The starting design was a 92-residue minibinder of helices and strands, and it had no reliably predicted way of sitting on its target, a type II toxin-antitoxin system HicB family antitoxin from Companilactobacillus sp.

Starting design: MTLEEVLEQALLSFLEMIAEKLEDDEEDEEDEEERLFDAIKEAAIAKMEKTPNGMTKITLEIDGEPYPMAFPDEWADEIVELIEKLKEEAEE

Target: MSANLNVKREHNLLIYPIIISKFTDDGEYFVATSPNIPGMVTQGDTMADAAYWSIDAISTMIEDEDYPKPVDPSNWELNDNQIIVYVPVDMSKWIQNNSHLVNETITIPEYINALAIENGIDVSQIATQALIKELGLE

All structures and changes in binding described here came from a model assessing predicted interfaces, and none was measured. Each design was compared with the template, the best design up to that point.

The mutation T2H, in the loop at the binder's N-terminus, was predicted to be helpful. The binder now had a defined position, with His2 lying against the target's Asp25 and hydrogen bonding to it. Histidine reaches farther than threonine and can donate a hydrogen bond to a carboxylate, which may have helped. This design became the template.

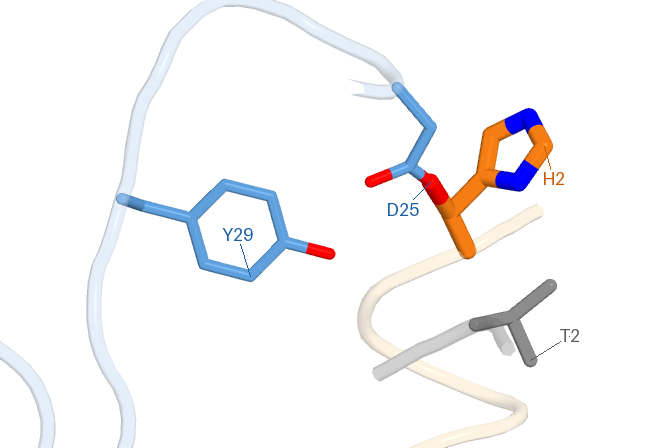
T2H near target Asp25 and Tyr29, with the old side chain gray, the new one orange and target residues blue. These views use one predicted model apiece and draw its polar contacts as dashes; a bond that most other predictions lack is treated as absent in the text.

At the same position, H2Y ranked lower. Where His2 had met the target's Asp25, tyrosine left the whole binder without a dependable placement. Tyrosine can also donate a hydrogen bond, but its greater length may have been a poor match here. His2 stayed.

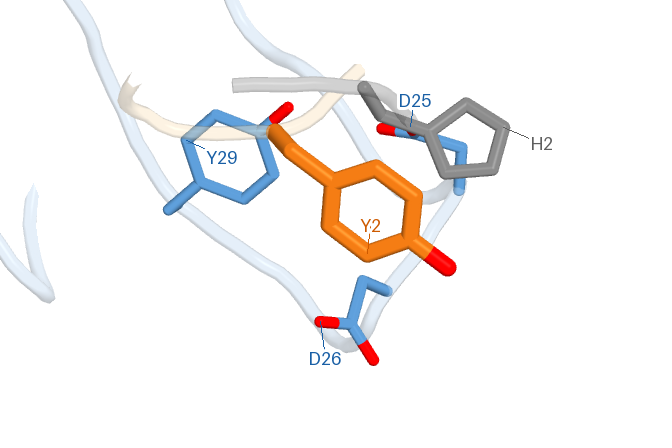
H2Y with target Asp25, Asp26 and Tyr29.

Together, V6L in the first helix and A70V in the third strand were predicted to be very helpful. Leu6 kept valine's contacts with target Phe23 and Val31 and also reached Thr33. Val70, like alanine, formed backbone hydrogen bonds with target Gly39 and Val41 while its side chain met Ala57, Thr60 and Met61 on a target helix. Both larger side chains plausibly filled space better, though their contributions could not be separated.

Elsewhere, binder Leu3, Leu7 and Asn53 gained contacts with target Phe23, Val41 and Asp56, respectively, while binder His2 and Trp75 stopped resting against target Asp25 and Thr42. Both mutations were carried forward.

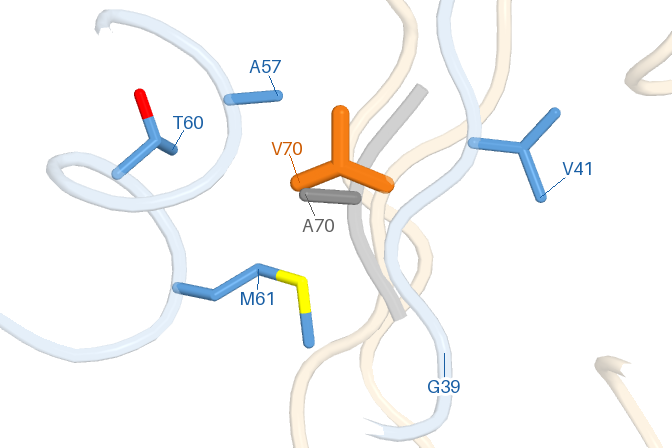
A70V among target Gly39, Val41, Ala57, Thr60 and Met61.

A design with M69H and F71I, on either side of binder Val70, ranked far lower. His69 still touched target Gly39 and added a hydrogen bond to its backbone, and Ile71 still touched target Val41. However, Val70 lost its backbone bond to Gly39, and binder Leu7 lost Val41. The new hydrogen bond may have come at the expense of the strand's alignment, and the template was retained.

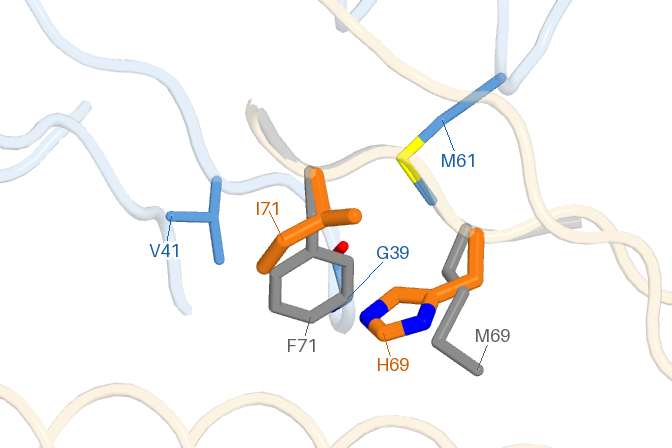
M69H and F71I beside target Gly39, Val41 and Met61.

Combining F14M in the first helix with P68F in the third strand was predicted to be harmful. Met14 preserved the contacts with target Pro38 and Gly39, but Phe68 only grazed its surroundings, whereas proline had nestled against target Met61. Binder Lys57, Phe71 and Trp75 also lost contacts. Replacing a compact, rigid proline with a bulky ring could have unsettled the strand, although either mutation might have been responsible.

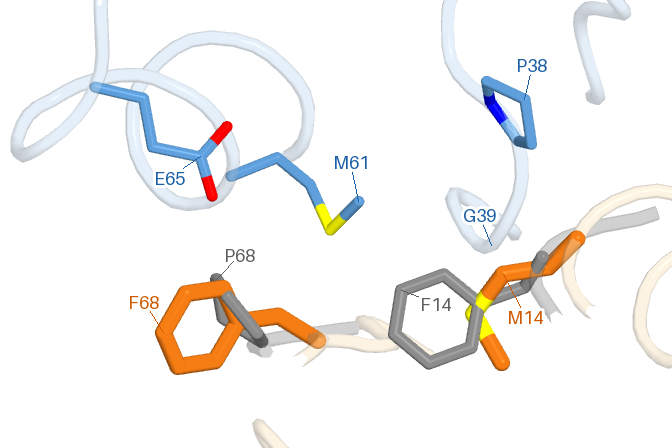
F14M and P68F with target Pro38, Gly39, Met61 and Glu65.

The pair L3Y and E74D also ranked below the template. In the first helix, Leu3 had rested on target Phe23, while Tyr3 merely brushed Phe23 and Tyr29. In the third helix, Glu74 had hydrogen bonded to target Gln43, but Asp74 made no lasting contact. Aspartate has the same charge and is one carbon shorter, so it probably fell short. Either loss could account for the outcome.

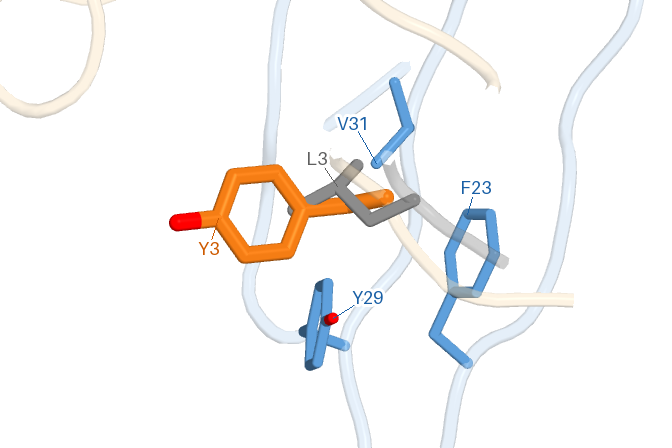
L3Y near target Phe23, Tyr29 and Val31.

On its own, M69A was predicted to be harmless, leaving the ranking essentially unchanged. Alanine still touched target Gly39, although binder Leu7 lost contact with target Val41. The long methionine side chain apparently added little at this strand position. With no gain, the template kept Met69.

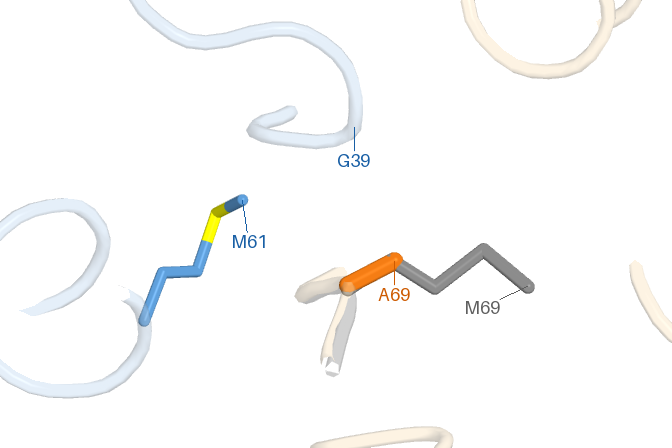
M69A beside target Gly39 and Met61.

Farther along that strand, F71D ranked far lower. Phe71 had lain against target Val41, and with aspartate the binder could no longer be placed with confidence. Putting a charge into nonpolar surroundings is costly because it must shed water, and this may have disrupted the interface or the binder's own packing.

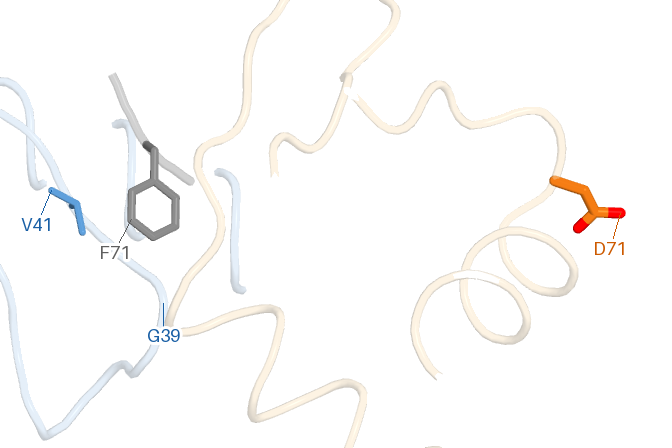
F71D laid onto the template's pose, with target Gly39 and Val41.

In the first helix, A10N was predicted to be helpful. Alanine had only skimmed target Gly39 and Val41. Asn10 sat against both and hydrogen bonded to the backbone of Gly39 and Met40, while binder Ser13 gained contact with target Pro38. A loop often leaves backbone groups free, and a small amide seemed well suited to satisfying them. This design became the template.

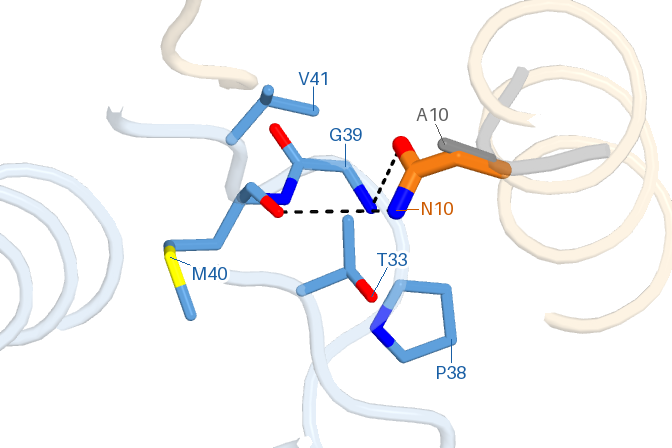
A10N with target Thr33, Pro38, Gly39, Met40 and Val41.

Adding F14L and T51K produced a design that ranked higher again. Leu14 covered target Pro38 and Gly39 as phenylalanine had. In the first strand, Thr51 had made no consistent contact, but Lys51 lay along target Thr60 and formed a salt bridge with Glu63. Binder Lys57 also gained a salt bridge with target Asp64, and binder Met55 reached target Trp53.

In exchange, binder Asn10 and Ser13 lost touch with target Val41 and Pro38, and binder Asn53 lost its bond to target Asp56. Charge pairing at the acidic end of the target helix was a plausible benefit, but neither mutation was tested alone. Both entered the template.

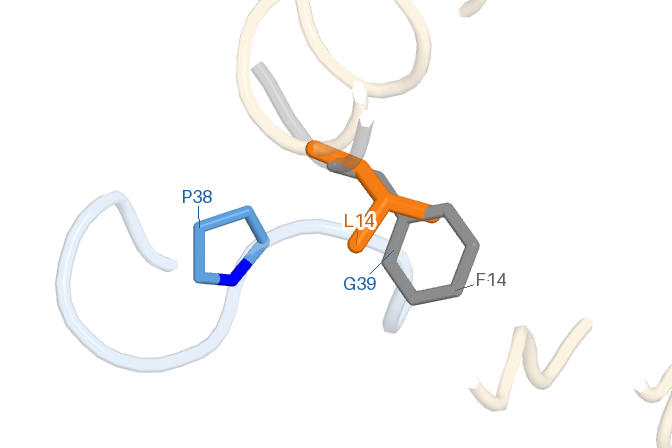
F14L beside target Pro38 and Gly39.

The mutation L6M was predicted to be harmful. Met6 touched the same target residues as leucine, Phe23, Val31 and Thr33, but binder Leu3 lost Phe23. Since this mostly nonpolar strand surface had accepted leucine, the longer, more flexible methionine perhaps fitted its shape less well.

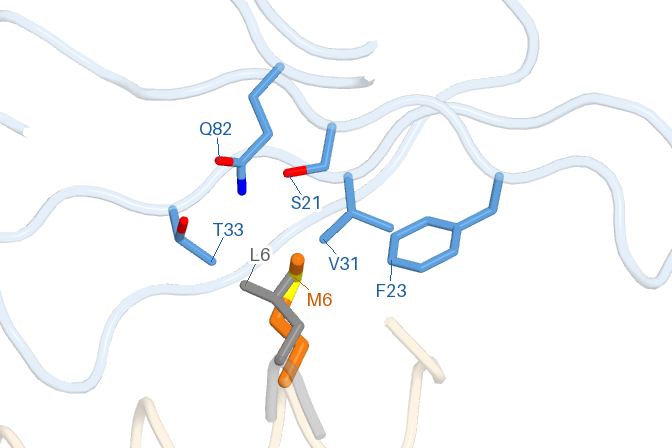
L6M with target Ser21, Phe23, Val31, Thr33 and Gln82.

When M69A was paired with W75Y, the design ranked far lower. Met69 had been only lightly engaged, but Trp75 in the third helix had spanned target Val31, Val41 and Gln43. Neither replacement held a stable contact. Binder Asn10 also lost its bond to target Met40, and binder Lys57 its salt bridge with target Glu63. Because M69A had been harmless on an earlier template, losing tryptophan's broad ring was the likelier cause.

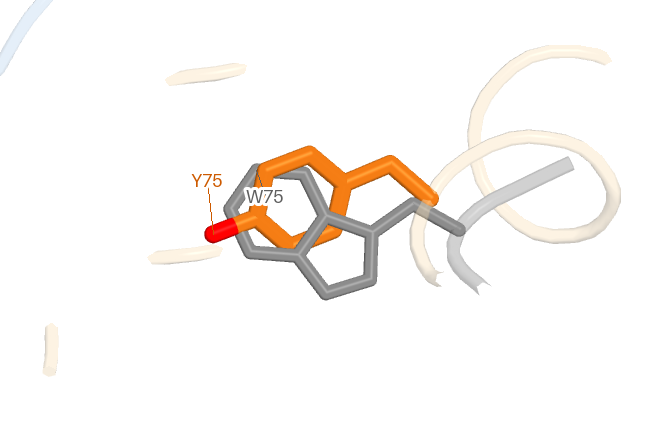
W75Y with the old binder laid onto the new pose and no target residue close enough to draw.

The third-strand mutation P66R ranked about level with the template. Neither proline nor arginine engaged the target consistently, so the added positive charge apparently found no partner. It was not kept.

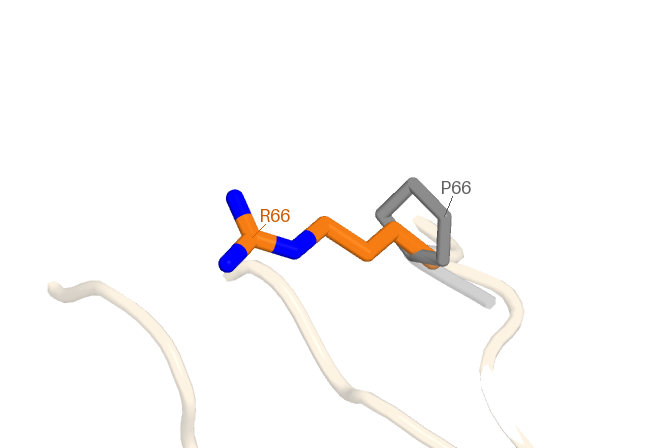
P66R, with no target residue close enough to draw.

In the second strand, I62V was predicted to be harmless but brought no gain. Neither side chain had a persistent target contact, and although binder Met55 lost target Trp53, the ranking hardly moved. The template kept Ile62.

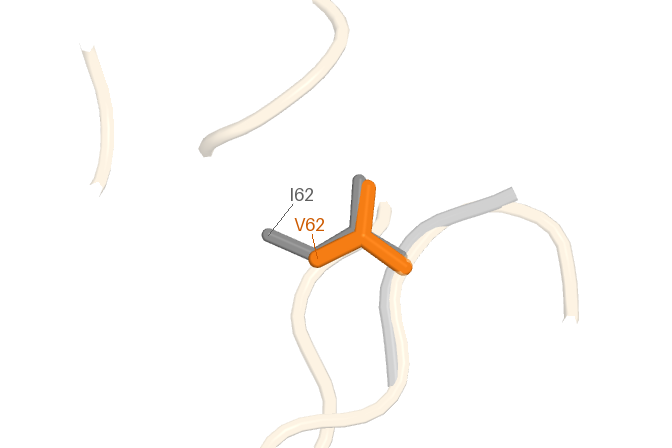
I62V, with no target residue near enough to show.

With N10Y, the design ranked lower. Tyr10 retained the hydrogen bonds to the backbone of target Gly39 and Met40 and added contacts with Thr33 and Val41. Yet binder Leu3, Leu6 and Leu7 lost target Phe23, Thr33 and Val41, respectively. The large ring may have propped the helix away from the target, improving one residue's contacts at its neighbors' expense.

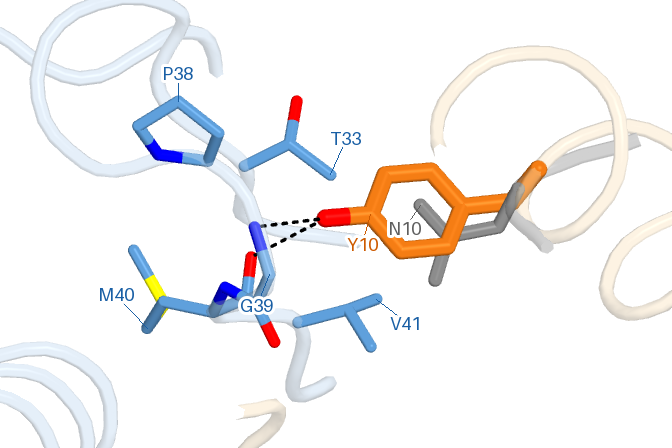
N10Y with the old binder laid onto the new pose, showing target Thr33, Pro38, Gly39, Met40 and Val41.

The reversion H2T, combined with A44K in the first strand, was predicted to be harmless, with no real change in rank. His2 and Thr2 both only grazed target Phe23, and binder position 44 had no regular contact in either form. Histidine's early advantage seemed to have faded as the interface developed. Neither mutation was adopted.

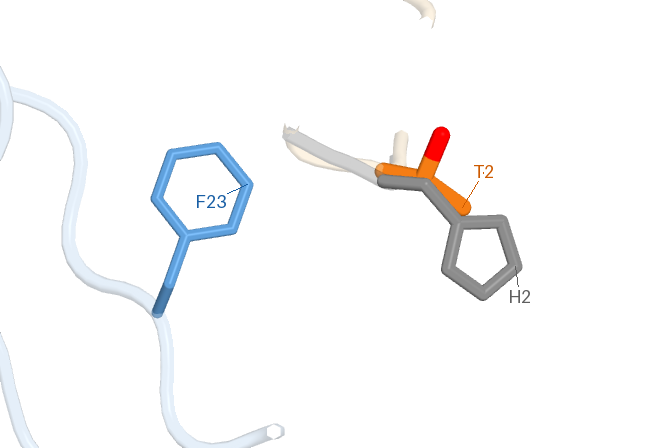
H2T near target Phe23.

L3R ranked much the same as the template. Arg3 kept leucine's contacts with target Phe23 and Tyr29 but lost Val31. Arginine's hydrocarbon stem can lie against aromatic rings while its charged tip stays in water, which may explain the tolerance. Leu3 remained.

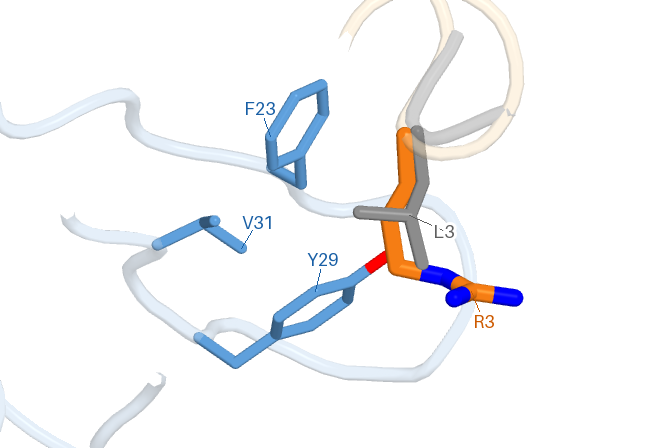
L3R beside target Phe23, Tyr29 and Val31.

The second-strand mutation M55I was also predicted to be harmless. Methionine had touched target Trp53, Asp56 and Ala57, whereas isoleucine met Thr60, and binder Asn53 regained its hydrogen bond to target Asp56. The gains and losses appeared to balance, and the template was unchanged.

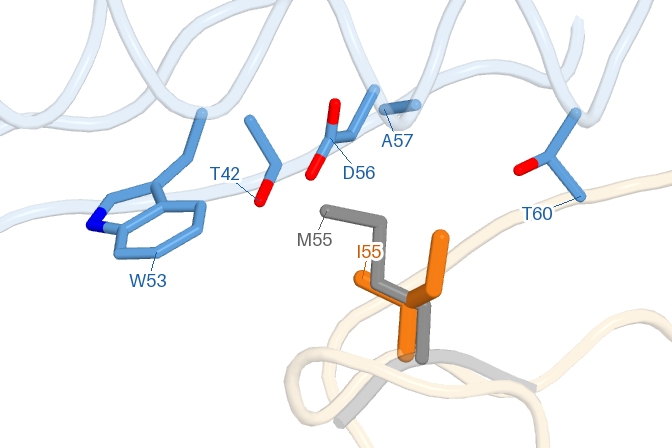
M55I with target Thr42, Trp53, Asp56, Ala57 and Thr60.

A design carrying M1Y and L7W ranked far lower. Met1 had brushed target Phe23, Asn79 and Gln82, and Tyr1 held none of these contacts. Trp7 still met target Val41, and binder His2 regained target Asp25, but binder Leu3, Leu14 and Met55 lost target Phe23, Gly39 and Asp56, respectively. Tryptophan might have crowded the first helix out of position, though its effect was not isolated.

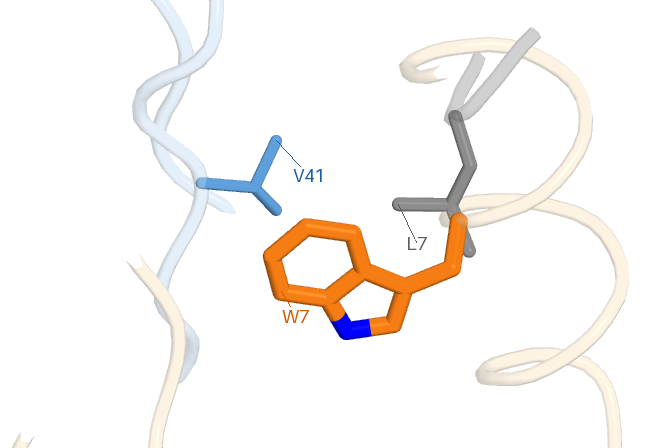
L7W beside target Val41.

The best design overall was therefore the template carrying T2H, V6L, A10N, F14L, T51K and A70V. It ranked far above the start and had a confidently predicted interface.

Final design: MHLEELLEQNLLSLLEMIAEKLEDDEEDEEDEEERLFDAIKEAAIAKMEKKPNGMTKITLEIDGEPYPMVFPDEWADEIVELIEKLKEEAEE

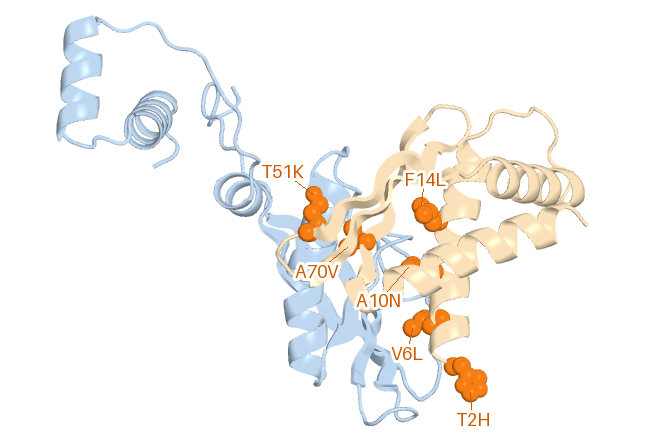
The final complex, with the target pale blue, the binder pale orange and side chains that differ from the start as orange spheres.

For this target, the predictions favored a binder that held the loop from Pro38 to Val41 with both a helix and a strand. The helix supplied leucines at binder positions 6, 7 and 14, covering that loop and the neighboring target Phe23, Val31 and Thr33, with a compact asparagine at position 10 bonding to the loop backbone. The strand supplied backbone hydrogen bonds and a small nonpolar side chain at Val70, flanked by Pro68, Phe71 and Pro72.

Around this center, the favored design used binder Trp75 to span target Val31, Val41 and Gln43, and binder Glu74 to reach Gln43. Binder Lys51 and Lys57 complemented target Glu63 and Asp64. Binder positions 3, 55 and 69 accepted some substitutions, as did the noncontacting positions 44, 62 and 66.

The predictions argued against a charge like aspartate at binder position 71, methionine at 6 and a bulky ring at 10. Less certainly, since these came in pairs, they disfavored large rings at 7 and 68 and smaller side chains at 74 and 75. New contacts were favored mainly when the surrounding helix and strand stayed well seated.